A tyrosine flanked by valines and leucines marked one end of the site on the putative Fis-like DNA-binding protein from Legionellales. From there, a largely hydrophobic surface ran along the target's helices, with charged residues at its edges.

The target sequence: MSAVMQQVEQNNEALTQQVVGAVKGYLNTVGNKDANLNLYQLIVEEVEAPLFRTVMELTRYNQSKAARVLGVSRGTLRTKLKRYFDDEFIGTRG

The starting design, an 86-residue minibinder that laid two helices against that surface: SKSNKSPGEEAEEGKKLSGQIFSIADQLLAQATAQVRAVEDAAGGKPLSPEQDAEATKILQDALALARKFLRIFKDEFERKAAEDN

Computed backbone of the complex, before any changes:
Amino acid sequence: MSAVMQQVEQNNEALTQQVVGAVKGYLNTVGNKDANLNLYQLIVEEVEAPLFRTVMELTRYNQSKAARVLGVSRGTLRTKLKRYFDDEFIGTRG
Amino acid sequence: SKSNKSPGEEAEEGKKLSGQIFSIADQLLAQATAQVRAVEDAAGGKPLSPEQDAEATKILQDALALARKFLRIFKDEFERKAAEDN
């Protein structure tokens, strides 16, 4: 196992613990609640949108490959790209 | 249960959490990008071999799996907190 791979695994664990801490801190401050449906959707978009952008860039805007990497259909990819980025990726090739 | 915050305070805490999660996701993606760039650098500007392409794909898929875990953590902690209040 390379030192680089060991560092990546350590970083991933640290990021995971930061998420746990952030969520627990929020819930302890706000208490329980239903308002969190909007917050859940916001968090989904805060994670998924930059993920989709990064995968599009690293696949050189190849939508078939990006869809395969992301584990979604090409139709779902197009819908989400439109939702998150409007027409930014329509007709683009890297 | 308790009514312990104003709408403005609740909104500010939600914005803080959203910013924290965005920052964490950004760090994850920066790491995944650096790993893919290292695979590309090892190819020396040439098209990736099938093995290098599989390596880059796995790096991206592992990052996606971790990001999906972040969303699951939110759901699990929310359900745990709700159970504690009952």
């Amino acid at each position: 196992m390379s030192a680089v791979m060991q560092q990546v695994e350590q970083n991933n664990e640290a990021l995971t613990q930061q998420v746990v801490g952030a969520v627990k801190g929020y819930l302890n401050t706000v208490g329980n609640k239903d308002a969190n449906l909007n917050l859940y959707q916001l968090i989904v978009e805060e994670v998924e949108a930059p993920l989709f952008r990064t995968v599009m860039e690293l696949t050189r805007y190849n939508q078939s490959k990006a869809a395969r990497v992301l584990g979604v259909s090409r139709g779902t990819l197009r819908t989400k790209l439109k939702r998150y980025f409007d027409d930014e990726f329509i007709g683009t090739r890297g | 249960s308790k009514s312990n915050k104003s709408p403005g305070e609740e909104a500010e805490e939600g914005k803080k959490l959203s910013g924290q999660i965005f920052s964490i996701a950004d760090q994850l993606l920066a790491q995944a990008t650096a790993q893919v760039r290292a695979v590309e650098d090892a190819a020396g500007g040439k098209p990736l071999s099938p093995e290098q392409d599989a390596e880059a794909t796995k790096i991206l898929q592992d990052a996606l799996a971790l990001a999906r875990k972040f969303l699951r953590i939110f759901k699990d902690e929310f359900e745990r907190k709700a159970a504690e209040d009952n």

Nothing here was measured at the bench; both the structures and the effects on binding were computed.

The first design carried F22R and Q35L, and its predicted affinity exceeded that of the start. In the binder's first helix, F22 had rested against the target's E46, an awkward pairing of ring and carboxylate. Arginine formed a salt bridge with E46 and also reached the target's P50, while leucine at 35 kept the contact with the target's V8 and made it more hydrophobic. Either mutation could have helped, and both entered the working design.

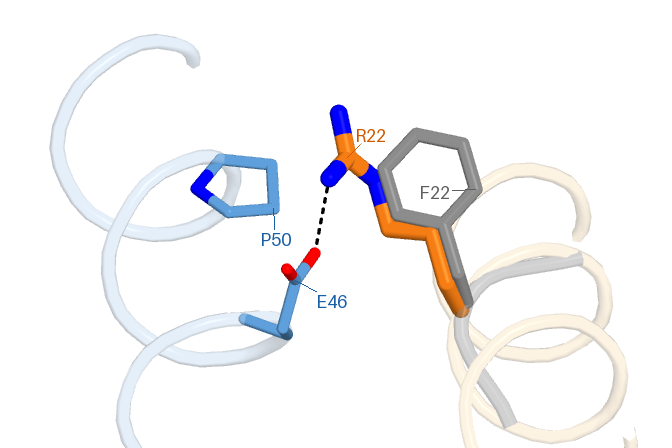
F22R beside the target's E46 and P50, with the old side chain gray, the new one orange and target residues blue. In every panel, a dashed line is a polar contact in that particular model; a bond that most other predictions lack is treated as absent in the text.

My read on L28V, from the prediction, was probably no real difference in affinity. This first-helix leucine had only grazed the target's N12 and L15, and valine still grazed L15. There was apparently little to lose, and L28 stayed.

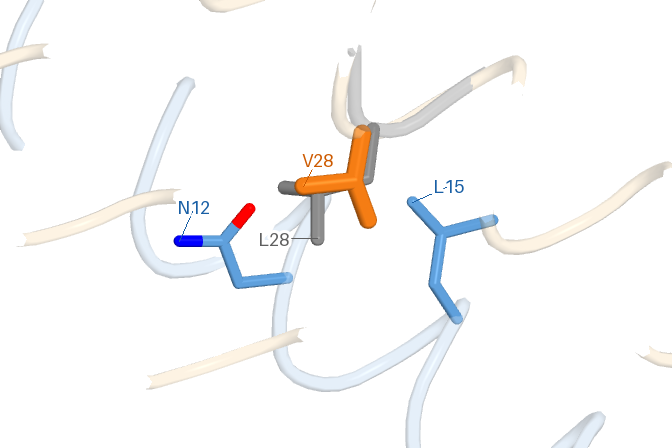
L28V with the target's N12 and L15.

Think of Q20W as a large predicted downgrade to binding. Q20, in the first helix, had lain against the target's A22, whereas tryptophan found no stable partner. The binder's S3 and E13 also lost their hold on the target's V30, and E13 came away from T29. I suspect the indole was too bulky for so close an approach and displaced this end of the binder. Glutamine was kept.

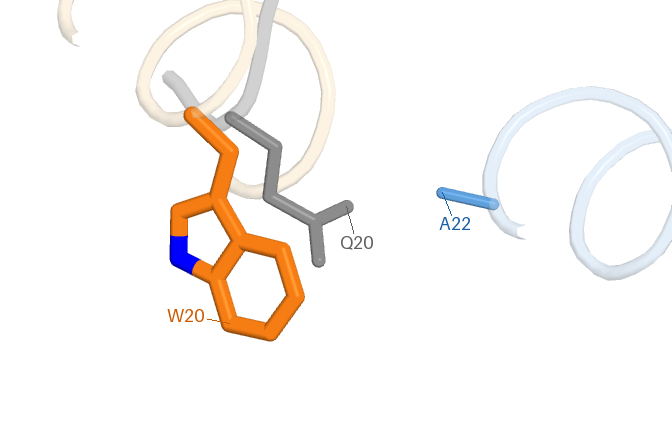
Q20W with the target's A22.

The modelled outcome of L66F was a less stable complex, so it was dropped. Both side chains met the target's N12 from the second helix, but with the new ring present, the binder's F70 lost the target's L15 and T16. A phenylalanine one turn away may have crowded F70 out of position.

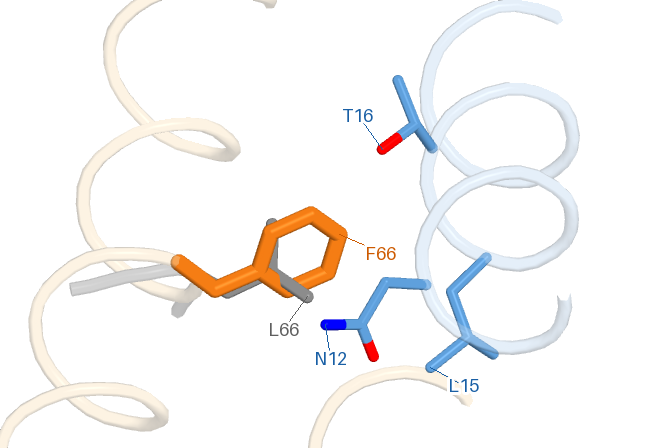
L66F with the target's N12, L15 and T16.

Computationally, the binder carrying Q31Y and R68V bound far less favorably than the working design. Q31, in the first helix, had touched the target's V8 and hydrogen-bonded to N11 and N12. The binder's R68, in the second, had hydrogen-bonded to the backbone of the target's L70. Tyrosine cannot reproduce an amide's geometry, and a valine side chain cannot donate a hydrogen bond. The variant could not be placed reliably, however, so its contacts were unknown and neither mutation could be singled out. Both were discarded.

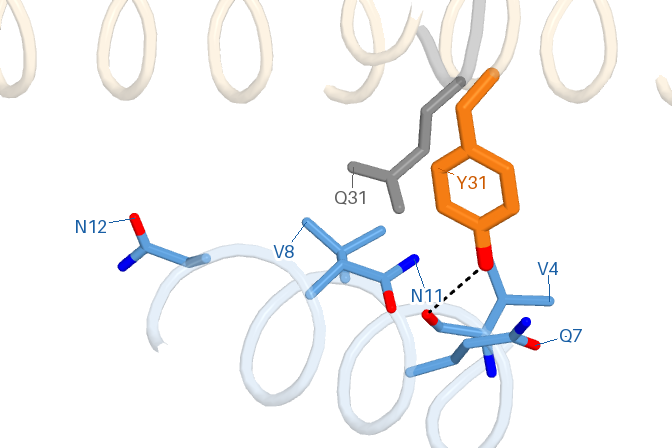
Q31Y with the target's V4, Q7, V8, N11 and N12.

The predicted affinity conferred by E77Y about equaled that of the working design. Late in the second helix, tyrosine kept the glutamate's contacts with the target's V23 and K24 and added V20. The extra packing may have been offset by giving up a negative charge near a lysine, and E77 remained.

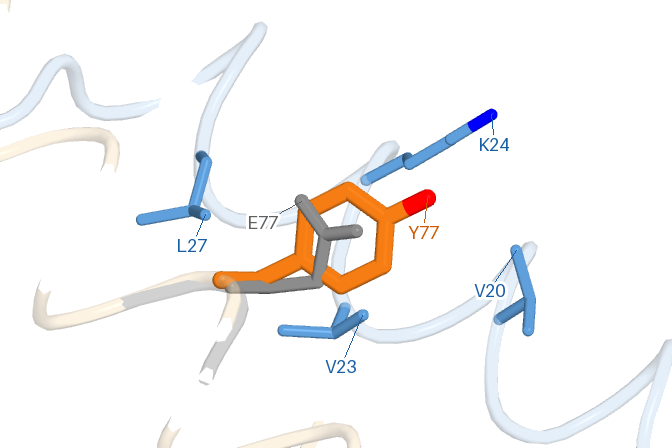
E77Y with the target's V20, V23, K24 and L27.

I read the prediction for R22G as probably no real change in affinity. Glycine gave up the salt bridge to the target's E46 and the contact with P50, so the bridge seemed to be worth little. The earlier gain may therefore have come from L35 or from removing the phenylalanine. Arginine stayed in the working design.

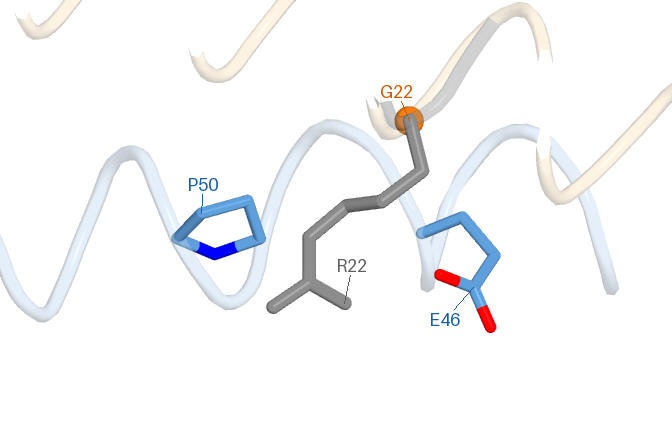
R22G with the target's E46 and P50.

E13D was best thought of as neutral for predicted binding. Near the start of the first helix, glutamate had spanned the target's Y26, T29 and V30. The shorter aspartate kept Y26 and V30, suggesting that its reach to T29 was dispensable. It was not adopted.

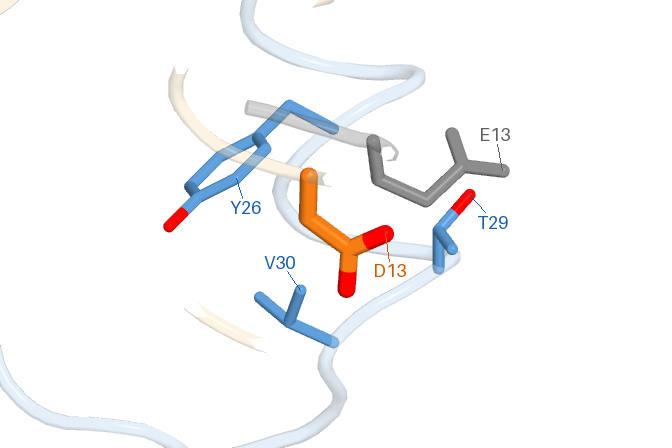
E13D with the target's Y26, T29 and V30.

Together, L17I and D53Y greatly destabilized the modelled complex and were rejected. L17, in the first helix, had nestled among the target's A22, V23, Y26 and I43, while D53, in the second, had formed a salt bridge with the target's K65. Isoleucine branches closer to the backbone and might fit that pocket poorly, and tyrosine removes the charge. With no trustworthy model of the bound variant, I could not apportion the loss.

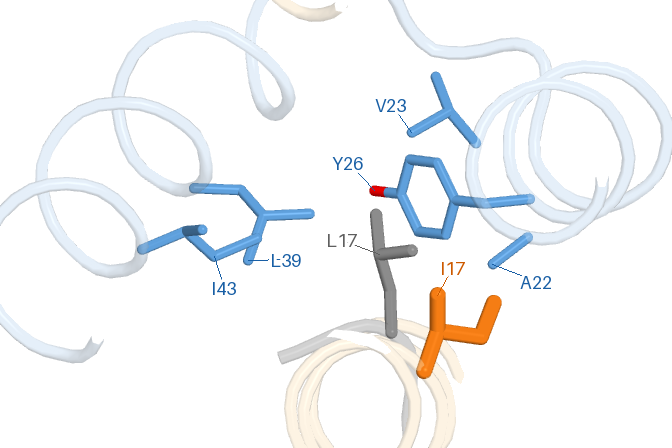
L17I, with the variant laid onto the earlier design's pose, among the target's A22, V23, Y26, L39 and I43.

In the calculation, the T57E binder bound comparably to the working design. This second-helix threonine had only brushed the target's K65 and V69, whereas glutamate lay against V69 and formed a salt bridge with the target's R68. Exposed ion pairs often barely repay the cost of shedding water, which may have applied here. T57 was retained.

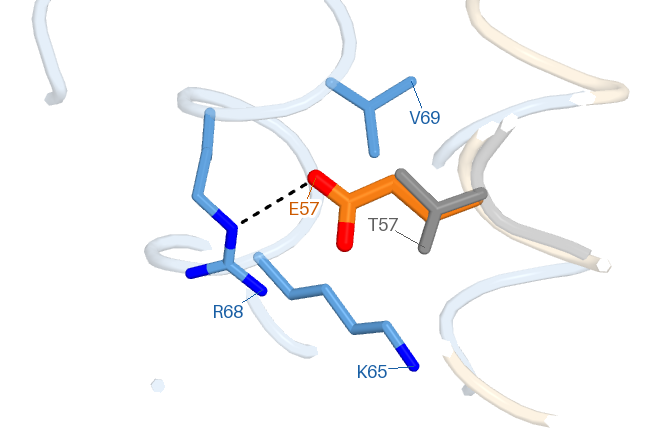
T57E with the target's K65, R68 and V69.

With S1T, the expected affinity matched that of the working design. Neither residue held a lasting contact with the target from the binder's N-terminal tip, so the added methyl presumably had nothing to act on. Serine stayed.

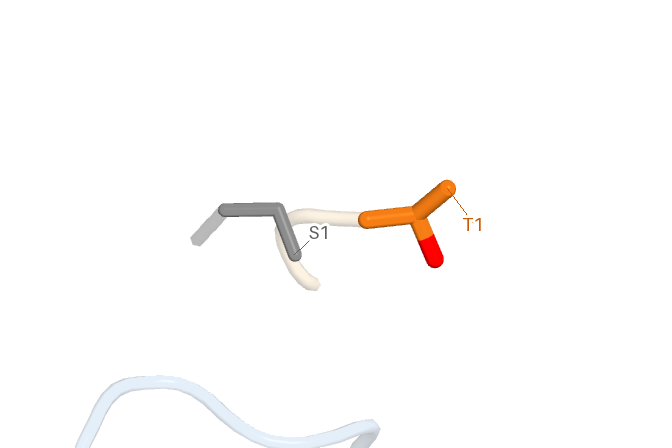
S1T, with the old binder laid onto the new pose and no target residue near enough to draw.

My reading of E13R was that predicted affinity probably did not move. Arginine kept the target's Y26 and T29 but lost V30, as did the binder's S3 and E10. Position 13 had now tolerated both shortening and charge reversal, which argued against a specific electrostatic role. Glutamate remained.

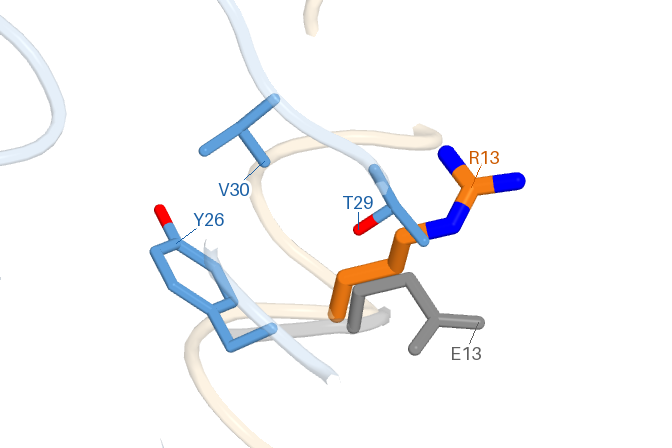
E13R with the target's Y26, T29 and V30.

Consider A82N a neutral mutation for computed binding. Alanine, near the end of the second helix, had leaned on K33 in a target loop, and asparagine only skimmed it. This peripheral contact seemed to matter little, and the mutation was left out.

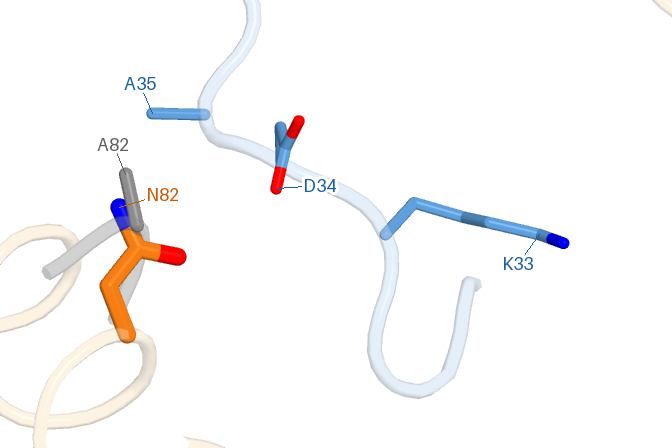
A82N with the target's K33, D34 and A35.

The predicted effect of K5L was to stabilize the complex. In the binder's N-terminal loop, lysine had scarcely reached the target's T29, but leucine settled against it. A nonpolar side chain suits the threonine's methyl group and may have helped secure the loop, even though the binder's E10 lost the target's V30. L5 joined R22 and L35 in the working design.

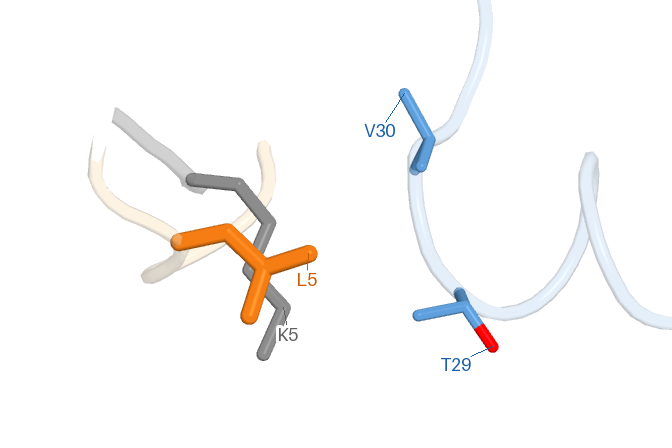
K5L with the target's T29 and V30.

Computationally, the binder carrying L71V bound about as well as this updated working design. From the second helix, valine kept the leucine's contacts with the target's V44 and V47 and added Y40. Elsewhere, gains such as the binder's S18 meeting the target's L42 came with losses, including its F78 leaving the target's V23 and Y26. The shifts apparently balanced, and L71 stayed.

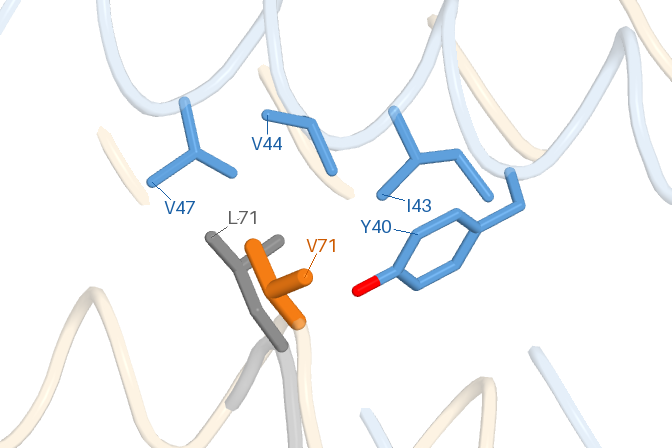
L71V with the target's Y40, I43, V44 and V47.

The affinity predicted for L17Y trailed that of the working design by a wide margin. Tyrosine still touched the target's A22 and Y26 and picked up G25, but it lost V23 and I43. The salt bridge from the binder's E10 to the target's K33 also disappeared. The long, polar-tipped ring probably could not enter the hydrophobic recess that leucine had filled, and leucine was kept.

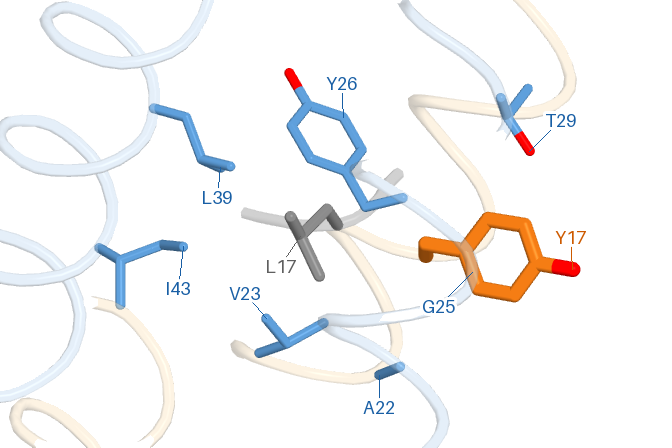
L17Y with the target's A22, V23, G25, Y26, T29, L39 and I43.

My read on S18A with F70Y was probably no real difference in computed affinity. In the first helix, serine had been at the fringe of the target's I43 and E46, and alanine rested on L42. In the second, tyrosine kept the phenylalanine's contacts with the target's T16 and V19 but lost L15. The mutations may each have been neutral or may have cancelled, and neither was carried forward.

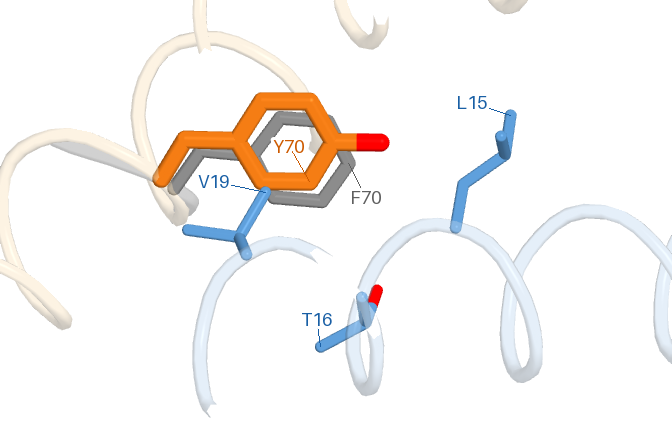
F70Y with the target's L15, T16 and V19.

Think of L64T as a predicted upgrade to binding. In the middle of the second helix, leucine had touched the target's L51, V69 and L70, and threonine kept only L51 and L70, so the local contacts did not explain the gain. Farther away, the binder's S18 gained a hydrogen bond to the target's E46, its R22 lay against that same glutamate, and its E10 regained the target's V30. Perhaps the smaller side chain let the helices seat better. T64 entered the working design.

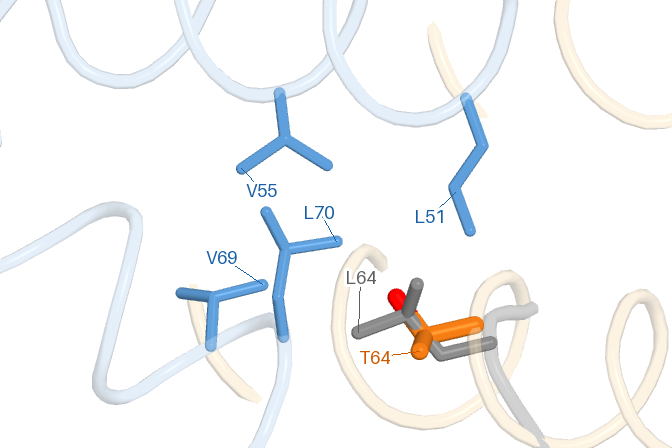
L64T with the target's L51, V55, V69 and L70.

Q61E left the modelled stability of the complex essentially unchanged. Glutamine and glutamate are nearly the same shape, and both lay against the target's V69 from the second helix. The charge apparently added nothing, so Q61 stayed.

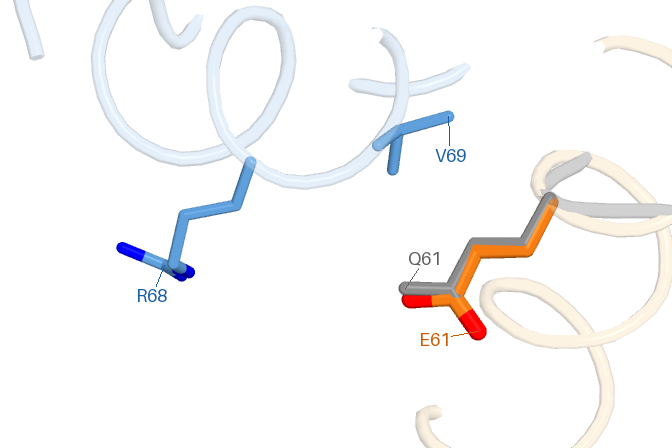
Q61E with the target's R68 and V69.

The best design overall carried K5L, F22R, Q35L and L64T. It had a confidently modelled interface and was predicted to bind far better than the start.

Its sequence: SKSNLSPGEEAEEGKKLSGQIRSIADQLLAQATALVRAVEDAAGGKPLSPEQDAEATKILQDATALARKFLRIFKDEFERKAAEDN

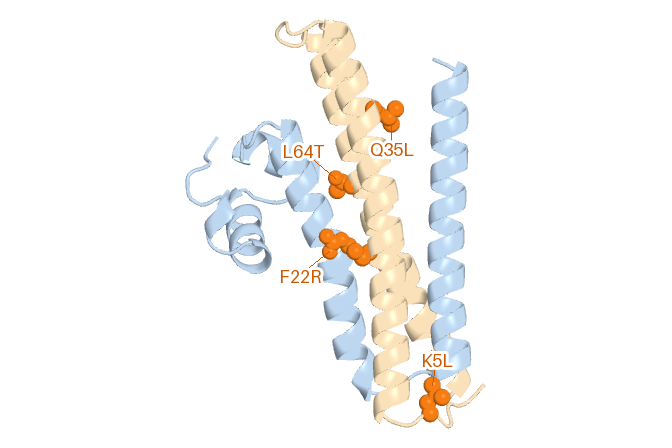
The whole final complex, with the target pale blue, the binder pale orange and side chains that differ from the start as orange spheres.

For this target, the predictions favored a closely fitted hydrophobic face. The binder's L17, I21, I24, F70, L71, F74 and F78 covered the target's surface from L15 to L27 and from L39 to V47, while its L29, V36 and L60 extended the packing toward the target's L51 and L58. Leucine suited binder position 17, threonine did better than leucine at 64, and leucine did better than lysine at 5. Arginine at 22 and leucine at 35 were favored as a pair, although glycine served about as well at 22.

The predictions also favored keeping the binder's polar Q31, D53 and R68, with the caution that each was replaced only alongside another mutation. New salt bridges and charge changes at the rim brought little on their own. Above all, the predictions argued against putting aromatic bulk where a smaller side chain already fitted, as at binder positions 17, 20 and 66, though a new ring was tolerated at 77.